# Side-chain changes in a minibinder against a bacterial peptidase S26 domain-containing protein

The target was a bacterial peptidase S26 domain-containing protein.

Target sequence: MFNLSGRWFPVVLWFMAAHLAFGRAYLVALNLTESLPGTIFLVEKGVMPARGELVAFRWEANWPYPHGSIFVKKLIGLPDSVVTANGRDFFVDGTSVGRAKERARTGEPLDIGLIGTIPEGHYYVAGSHPDSLDSRYRLTGWVGRNQIIGKAHRIF

Starting binder sequence: LLSLFKKYFSKQIPELKESFDVYFKMKKRIKKNSHFYDDDVVPVALFPSPEAREFIKILKKLLKENE

A model of the two together, with the target as the first chain:
């Protein structure tokens, strides 16, 4: 019943072209840690999110995840934003980010993140979960533009 | 024309399946040994993407070395 030499040729050709074009612009990713069932992200590659939106970026270190692992966090600090801390409680431009825990869930000590004015090409990221590994910790640091894949959208 | 479509899909479908296989293996590994929660993601090859392909290759190597 399948006739590719007839009316279906343009449809299939369009599908292949659209499929390739979509992959150039977007990345679909699944959440590894399920606080909610079926969390799916759509990443607009090469698009920088606004403050308060989700950003997808590459992990630079080799622990606790392999180098090049993909994270999605909230973008809360831009170049020229001022990062301050009261002990282990972090603030970006006066808005509370949350506390940097002393240890990971598995007991490893975690050093607090950077303080001061964020330089050009660097960004402050944070998750909402208390165990989120983000810019509150030295290990993550301020995420460089070269690490950023694009703007993320939570689909489910 | 049929050969063109077969060539295209014979590449895309295995990549998609491979990405899901890696996702489920990583999900099982994290369940055993999770340091942190949420926002760690594994790309799936629903669409052709160099970023997804590269990351899946890295994770496959990691998974293979730990077996």
């Amino acid at each position: 019943m399948f006739n590719l030499s007839g009316r279906w040729f343009p449809v299939v050709l369009w599908f292949m072209a659209a499929h390739l074009a979509f992959g150039r612009a977007y990345l679909v990713a699944l959440n590894l840690t399920e606080s909610l069932p079926g969390t799916i992200f759509l990443v607009e590659k090469g698009v920088m999110p606004a403050r308060g939106e989700l950003v997808a970026f590459r992990w630079e270190a080799n622990w606790p995840y392999p180098h090049g692992s993909i994270f999605v966090k909230k973008l809360i600090g831009l170049p020229d934003s001022v990062v301050t801390a009261n002990g282990r409680d972090f603030f970006v431009d006066g808005t509370s980010v949350g506390r940097a825990k002393e240890r990971a869930r598995t007991g490893e000590p975690l050093d607090i993140g950077l303080i001061g004015t964020i330089p050009e090409g660097h960004y402050y990221v944070a998750g909402s979960h208390p165990d989120s590994l983000d810019s509150r910790y030295r290990l993550t640091g301020w995420v460089g533009r070269n690490q950023i894949i694009g703007k993320a959208h939570r689909i489910f | 024309l049929l050969s063109l479509f077969k060539k295209y899909f014979s590449k895309q479908i295995p990549e998609l399946k491979e990405s899901f296989d890696v996702y489920f293996k990583m999900k099982k590994r994290i369940k055993k040994n999770s340091h942190f929660y949420d926002d760690d993601v594994v790309p799936v090859a629903l669409f052709p993407s160099p970023e997804a392909r590269e990351f899946i290759k890295i994770l496959k190597k990691l998974l293979k070395e730990n077996e």

All structures and effects on binding reported here came from computation, not experiment.

## 1. Phe9→Asp/Phe36→Ser/Tyr37→Gln/Glu51→Lys

The starting binder served as the first template, the best design so far. Its Phe9 touched target Phe15; Phe36 lay against target Pro64, Ala104, Leu110 and Leu133; Tyr37 met target Arg105, His129 and Asp131; and Glu51 formed a salt bridge with target Lys45. With these changes, predicted binding became far worse. No reliable pose emerged, but lost aromatic packing and repulsion between lysines were plausible causes.

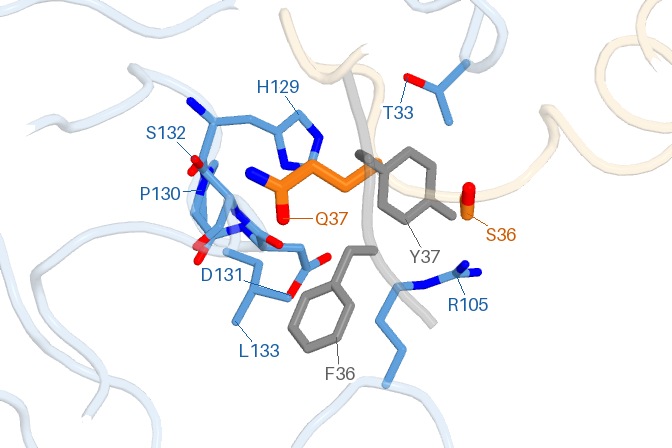
Tyr37→Gln and Phe36→Ser overlaid on the template's pose, with old side chains gray, new ones orange, and target residues, including Arg105 and Leu133, blue. Throughout, dashed lines are the polar contacts of just the one model drawn; only those that persist from model to model count as bonds in the text.

## 2. Phe36→Asn/Phe47→Ser

Binder Phe36 occupied the largely nonpolar patch around target Leu110, while binder Phe47 contacted target His19, Phe22, Gly23 and Val28. The variant showed a loss in predicted affinity and could not be placed with confidence. Small polar side chains probably covered these surfaces poorly.

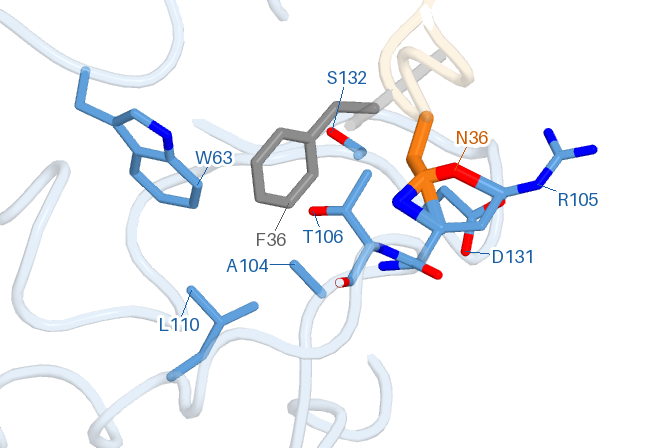
Phe36→Asn near target Trp63, Ala104 and Leu110.

## 3. Tyr37→His/Asp39→Val/Val44→Thr/Ser49→Trp

In the template, Tyr37 hydrogen-bonded to target Arg105, Asp39 formed a salt bridge with target Lys73, Val44 touched target Val28 and Leu30, and Ser49 hydrogen-bonded to target Lys45. The changes amounted to a loss for predicted binding. The pose was uncertain, leaving removal of the acidic partner for Lys73 as one possible explanation.

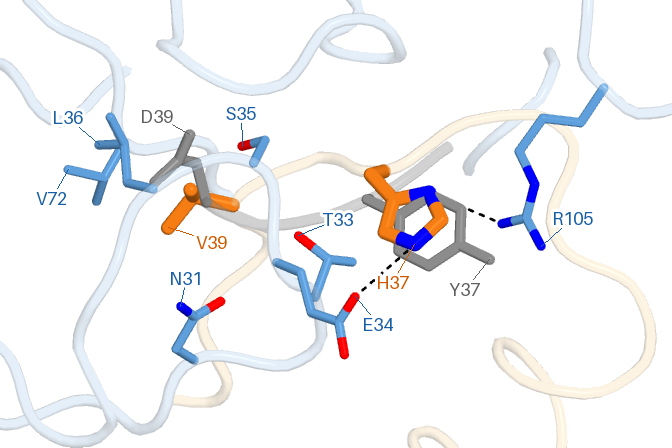
Asp39→Val and Tyr37→His near target Thr33, Val72 and Arg105.

## 4. Ile30→Val/Phe36→Tyr/Asp38→Asn/Phe47→Arg

Binder Ile30 rested on target Leu32, and the backbone of binder Asp38 bonded to target Thr33; the two phenylalanines filled their respective patches. This variant was predicted to perform worse than the template. No dependable structure resulted, although a charged arginine may have suited the surface around target Phe22 poorly.

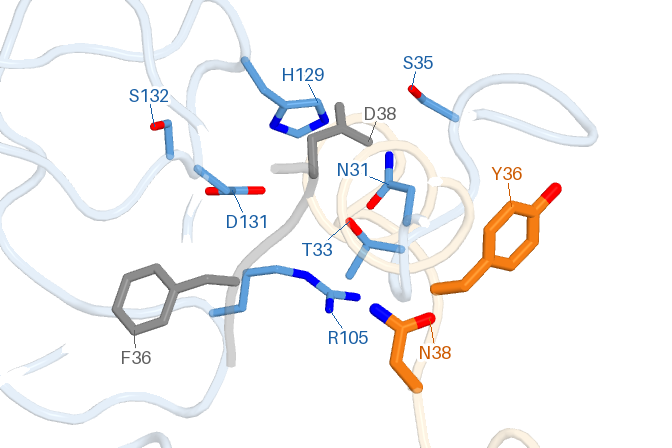
Asp38→Asn and Phe36→Tyr overlaid on the template's pose, near target Thr33, Arg105 and Asp131.

## 5. Leu46→Lys/Ser49→Phe

Binder Leu46 hydrogen-bonded through its backbone to target His19, while binder Ser49 bonded to target Lys45. Built from the template, this variant was by far the weaker binder in the prediction. Its placement was unresolved; added positive charge and a lost hydroxyl might both have been unfavorable in a loop that approached Lys45.

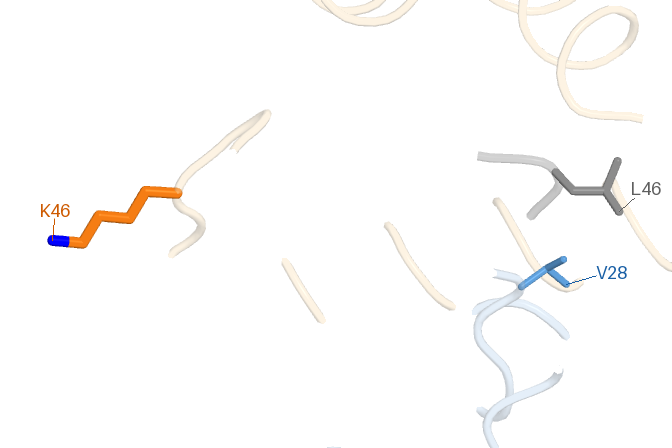
Leu46→Lys overlaid on the template's pose, beside target Val28.

## 6. Tyr37→Asp/Pro43→Val/Val44→Phe/Pro48→Asp

The binder's Tyr37 lay against target Asp131, Pro43 against target Leu27 and Ile70, Val44 against target Val28 and Leu30, and Pro48 against target His19 and Leu20. Introduced together, the changes impaired modelled binding and left no convincing pose. Removing the prolines may have loosened the binder's strand and adjoining loop.

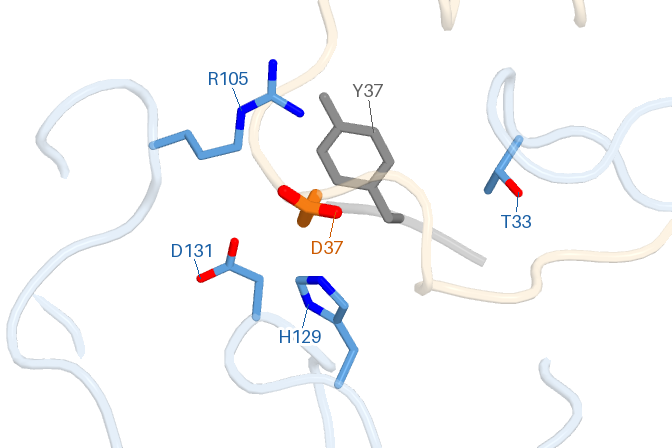
Tyr37→Asp near target Arg105, His129 and Asp131.

## 7. Tyr23→Ile/Phe47→Tyr

Tyr23, in the binder's first helix, covered target Leu30 and Leu32 and hydrogen-bonded to the backbone of target Asn31; binder Phe47 adjoined target Phe22. For this pair, computed binding was much worse. Without a trustworthy structure, the cost of losing the ring and hydroxyl at position 23 could not be separated from that of adding a hydroxyl at 47.

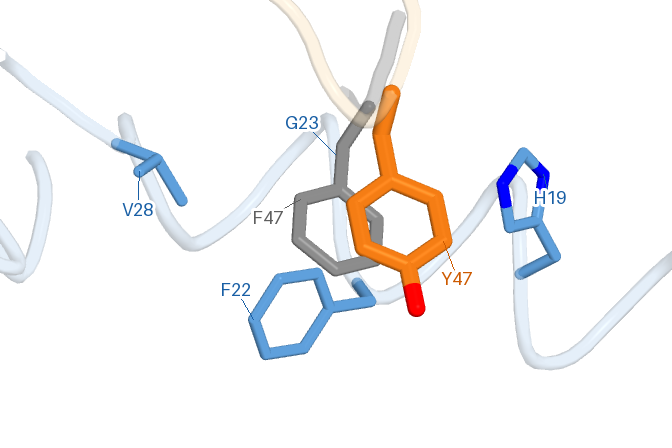
Phe47→Tyr among target His19, Phe22, Gly23 and Val28.

## 8. Tyr37→Asp/Val44→Phe

Binder Tyr37 contacted target Arg105, His129 and Asp131, and binder Val44 paired its backbone with target Val28. The result was a loss in expected affinity, even with both prolines retained. The pose remained doubtful, but repulsion from Asp131 or crowding by the new ring could have contributed.

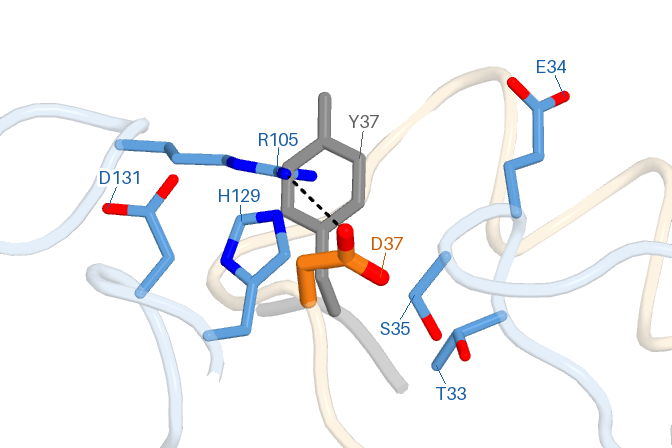
Tyr37→Asp near target Glu34, Arg105 and Asp131.

## 9. Leu4→Lys/Tyr8→Val/Tyr23→Met/Asp40→Phe

Along the binder's first helix, Leu4 touched target Met16, Tyr8 touched target Met16, His19 and Leu20, and Tyr23 covered target Leu30 and Leu32. Binder Asp40 met target Leu32, Tyr65 and Phe71. The combination was a setback for predicted binding and gave no reliable complex. Losing the tyrosines' packing and hydrogen bonds may have masked any effect at position 40.

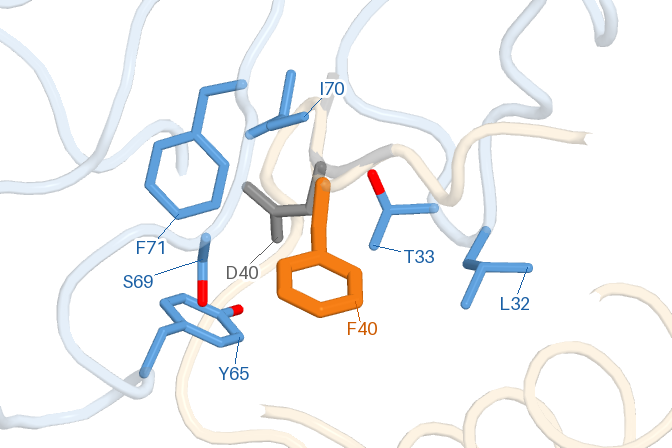
Asp40→Phe near target Leu32, Tyr65 and Phe71.

## 10. Tyr8→Asn/Leu46→Asp/Pro48→Val/Leu62→Phe

Binder Tyr8, Leu46 and Pro48 converged on target His19, while Leu62, in the binder's second helix, touched target Pro66. In the calculations, this variant performed far worse than the template. Its contacts could not be established, though disruption around His19 was a reasonable suspicion.

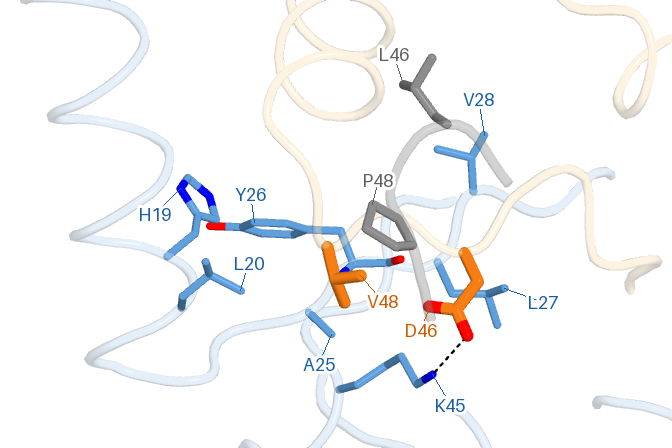
Pro48→Val and Leu46→Asp near target His19, Leu20 and Val28.

## 11. Val44→Asn/Phe47→Val

Binder Val44 and Phe47 both contacted target Val28 from the loop following the strand. The variant was predicted to bind more weakly than its template. No clear pose was obtained; a polar residue at 44 and a smaller one at 47 probably offered less hydrophobic cover.

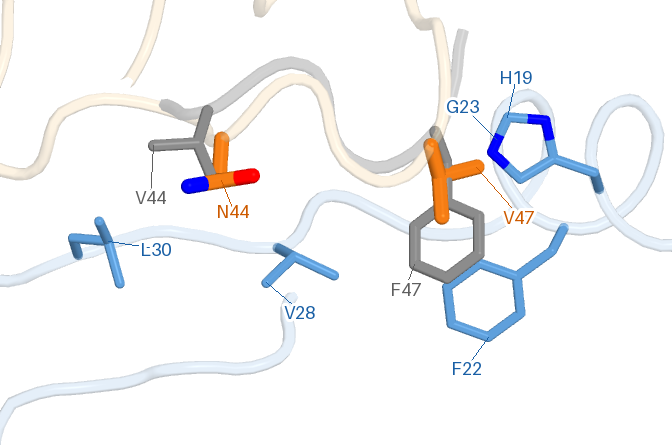
Phe47→Val and Val44→Asn near target Phe22, Val28 and Leu30.

## 12. Leu1→Asp/Met26→Arg/Tyr37→Val/Phe47→Asp

Binder Leu1, Met26, Tyr37 and Phe47 had partners that included target Phe9, Leu32, Arg105 and Phe22, respectively. Once introduced, the changes severely impaired predicted binding. The geometry was uncertain, but placing charges against nonpolar surfaces was likely to be costly.

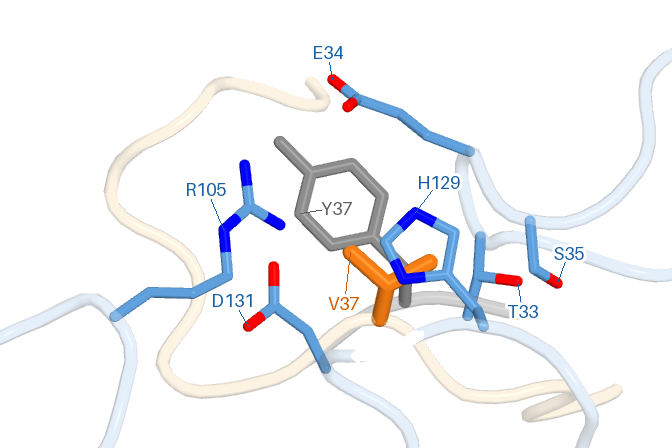
Tyr37→Val near target Arg105, His129 and Asp131.

## 13. Tyr8→Gln/Gln12→Ser/Glu51→Gln/Phe55→Arg

The binder's Tyr8 and Gln12 touched target His19, Glu51 paired with target Lys45, and Phe55 rested on target Ser69 and Ile70. Here modelled binding worsened, and the starting design remained the template. With no settled pose, reduced packing on His19 and loss of the salt bridge were only tentative explanations.

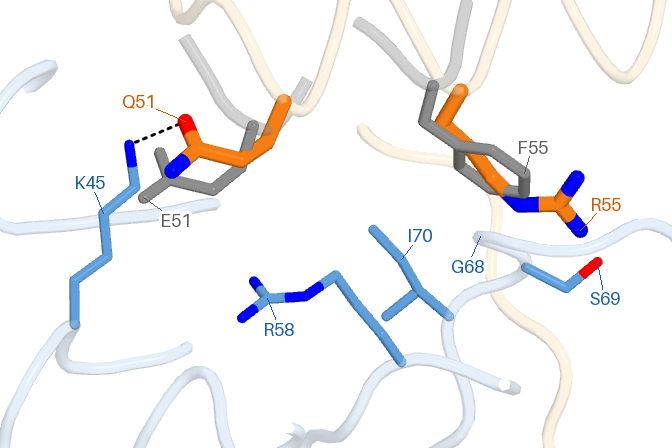
Phe55→Arg and Glu51→Gln near target Lys45, Arg58 and Ile70.

## 14. Leu2→Lys/Ser34→Pro/Val44→Leu/Phe55→Asn

In the template, Leu2 touched target Leu4, Ser34 hydrogen-bonded to target Arg105, Val44 met target Val28 and Leu30, and Phe55 covered target Ser69 and Ile70. The variant showed a gain in predicted affinity and became the template.

Binder Leu44 kept the backbone bond to Val28 and the packing on Leu30, and binder Asn55 still touched Ile70. The binder's Lys2 made no lasting contact and Pro34 only grazed target Arg105 and Thr106, but Phe36 now reached target Trp63 and Asp38 reached target Tyr65. Proline may have stiffened this loop favorably, although no change was tested alone.

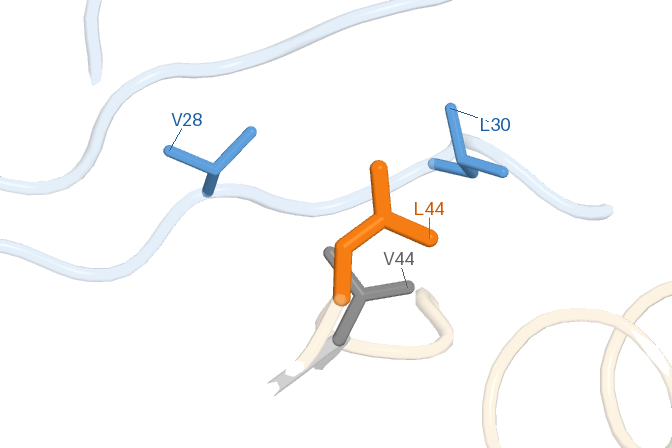
Val44→Leu beside target Val28 and Leu30.

## 15. Tyr23→Val/Pro43→Leu

Binder Tyr23 spanned target Leu30 and Leu32 and bonded to the target's Asn31 backbone; binder Pro43 touched target Ile70. The pair represented a loss for predicted binding and was not retained.

Binder Leu43 added contacts with target Leu27 and Ala29, and binder Lys27 reached Leu32. However, the binder's Val23 touched only Leu30, and its Ser49 lost the bond to target Lys45. The extra packing apparently failed to compensate for the missing ring and hydrogen bonds.

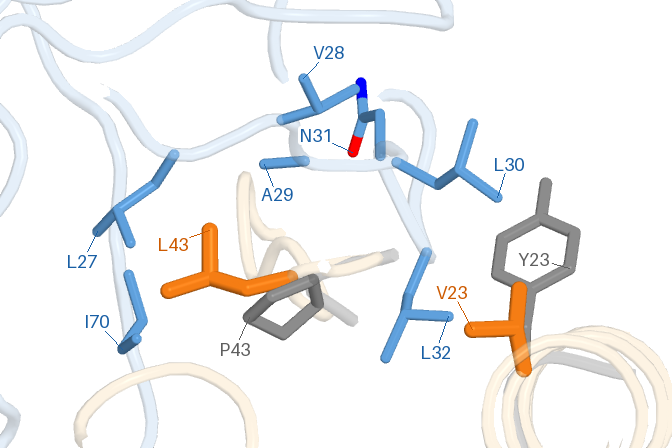
Pro43→Leu and Tyr23→Val near target Leu27, Leu30, Leu32 and Ile70.

## 16. Asp40→Ile/Leu62→Phe

Binder Asp40 sat among target Leu32, Tyr65 and Phe71, sharing a backbone hydrogen bond with Leu32, while binder Leu62 touched target Pro66. This variant was predicted to outperform the template and replaced it.

Binder Ile40 preserved those interactions and added target Ser69, and binder Phe62 stayed on Pro66. Elsewhere in the binder, His35 gained a hydrogen bond to target Glu108, and Asp38 a salt bridge with target Lys73. Isoleucine plausibly suited its hydrophobic surroundings better than a carboxylate, though its contribution was not isolated.

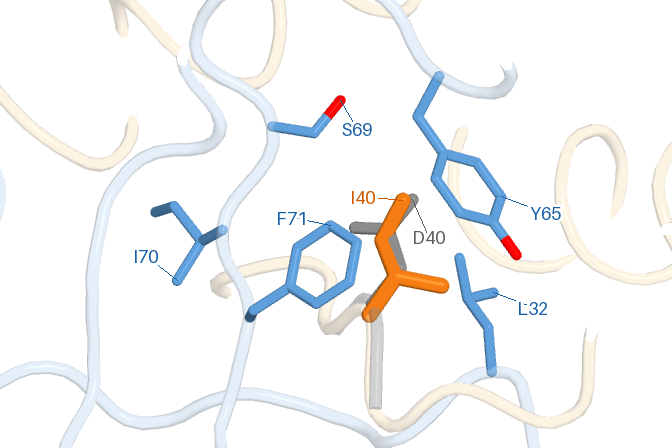
Asp40→Ile among target Leu32, Tyr65, Ser69 and Phe71.

## 17. Val42→Leu/Pro48→His

Val42, in the binder's strand, paired its backbone with target Leu30 and touched target Leu32; binder Pro48 met target His19 and Leu20. The variant was predicted to bind about as strongly as the template, which was kept.

Binder Leu42 behaved like the valine, whereas binder His48 retained only Leu20. Other contacts shifted: binder Met26 gained target Tyr65, for example, while binder His35 lost target Glu108. These gains and losses may have balanced.

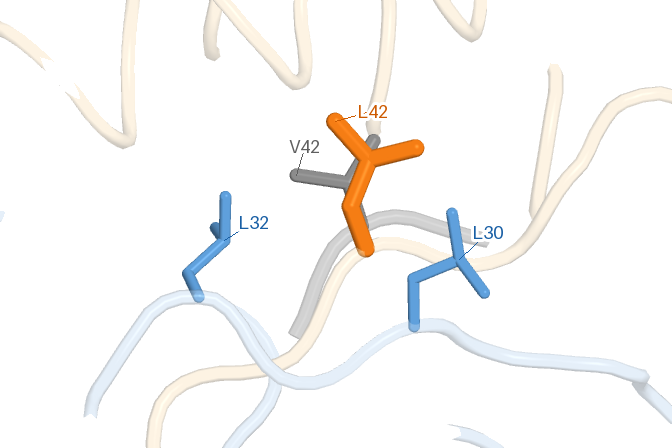
Val42→Leu beside target Leu30 and Leu32.

## 18. Arg29→Tyr/Ile30→Tyr

In the binder's first helix, Arg29 had no persistent partner on the target, and Ile30 touched target Leu32 and Tyr65. When introduced, the tyrosines improved predicted binding, and both were carried forward.

Binder Tyr30 lay against target Leu32 and Thr33 and hydrogen-bonded to target Arg105, while binder Tyr29 merely brushed target Pro64 and Tyr65. Among other shifts, binder Met26 reached Tyr65 and binder Tyr8 lost a bond to the target's Leu20 backbone. Combining packing with a hydrogen bond at position 30 may have helped, but the gain belonged to the pair.

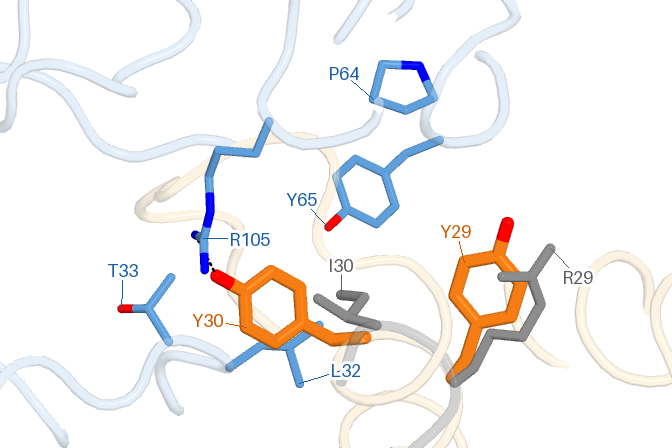
Ile30→Tyr and Arg29→Tyr near target Leu32, Thr33, Tyr65 and Arg105.

## What the predictions favored

Variant 18 was the best design overall, with far better predicted binding than the start. It carried Leu2→Lys/Arg29→Tyr/Ile30→Tyr/Ser34→Pro/Asp40→Ile/Val44→Leu/Phe55→Asn/Leu62→Phe.

Final binder sequence: LKSLFKKYFSKQIPELKESFDVYFKMKKYYKKNPHFYDDIVVPLALFPSPEARENIKILKKFLKENE

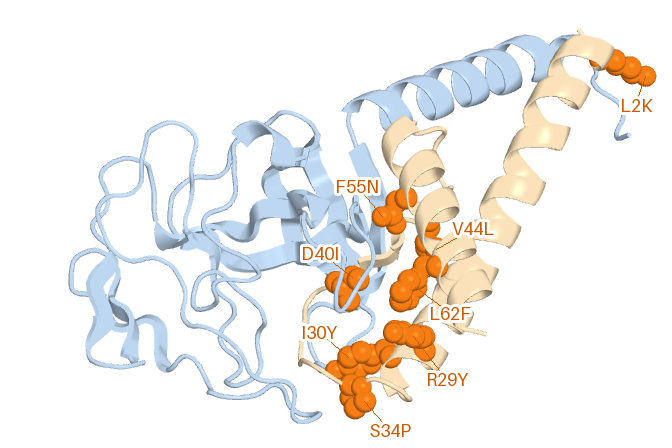
The final complex, with the target pale blue, the binder pale orange and side chains differing from the start as orange spheres.

The confidently modelled interface centered on binder residues 39–44, whose backbone bonded to target Val28, Leu30, Leu32, Ile70 and Val72. Here the predictions favored aliphatic binder side chains: Ile40, Val41, valine or leucine at 42, and Leu44, with Pro43 retained.

Around this segment they favored aromatic binder residues: Tyr8 and Phe47 at target His19, Tyr23 and Tyr30 at target Leu32, Phe36 at target Leu110 and Leu133, Tyr37 at target His129 and Asp131, and Phe62 at target Pro66. Binder Ser49 and Glu51 supplied polar partners for target Lys45.

The predictions disfavored variants that replaced binder Tyr8, Tyr23, Phe36, Tyr37 or Phe47, put polar or aromatic residues at 44, placed a charge at 46, or removed the partners of target Lys45. Because every variant combined changes, these preferences for individual positions remained inferences.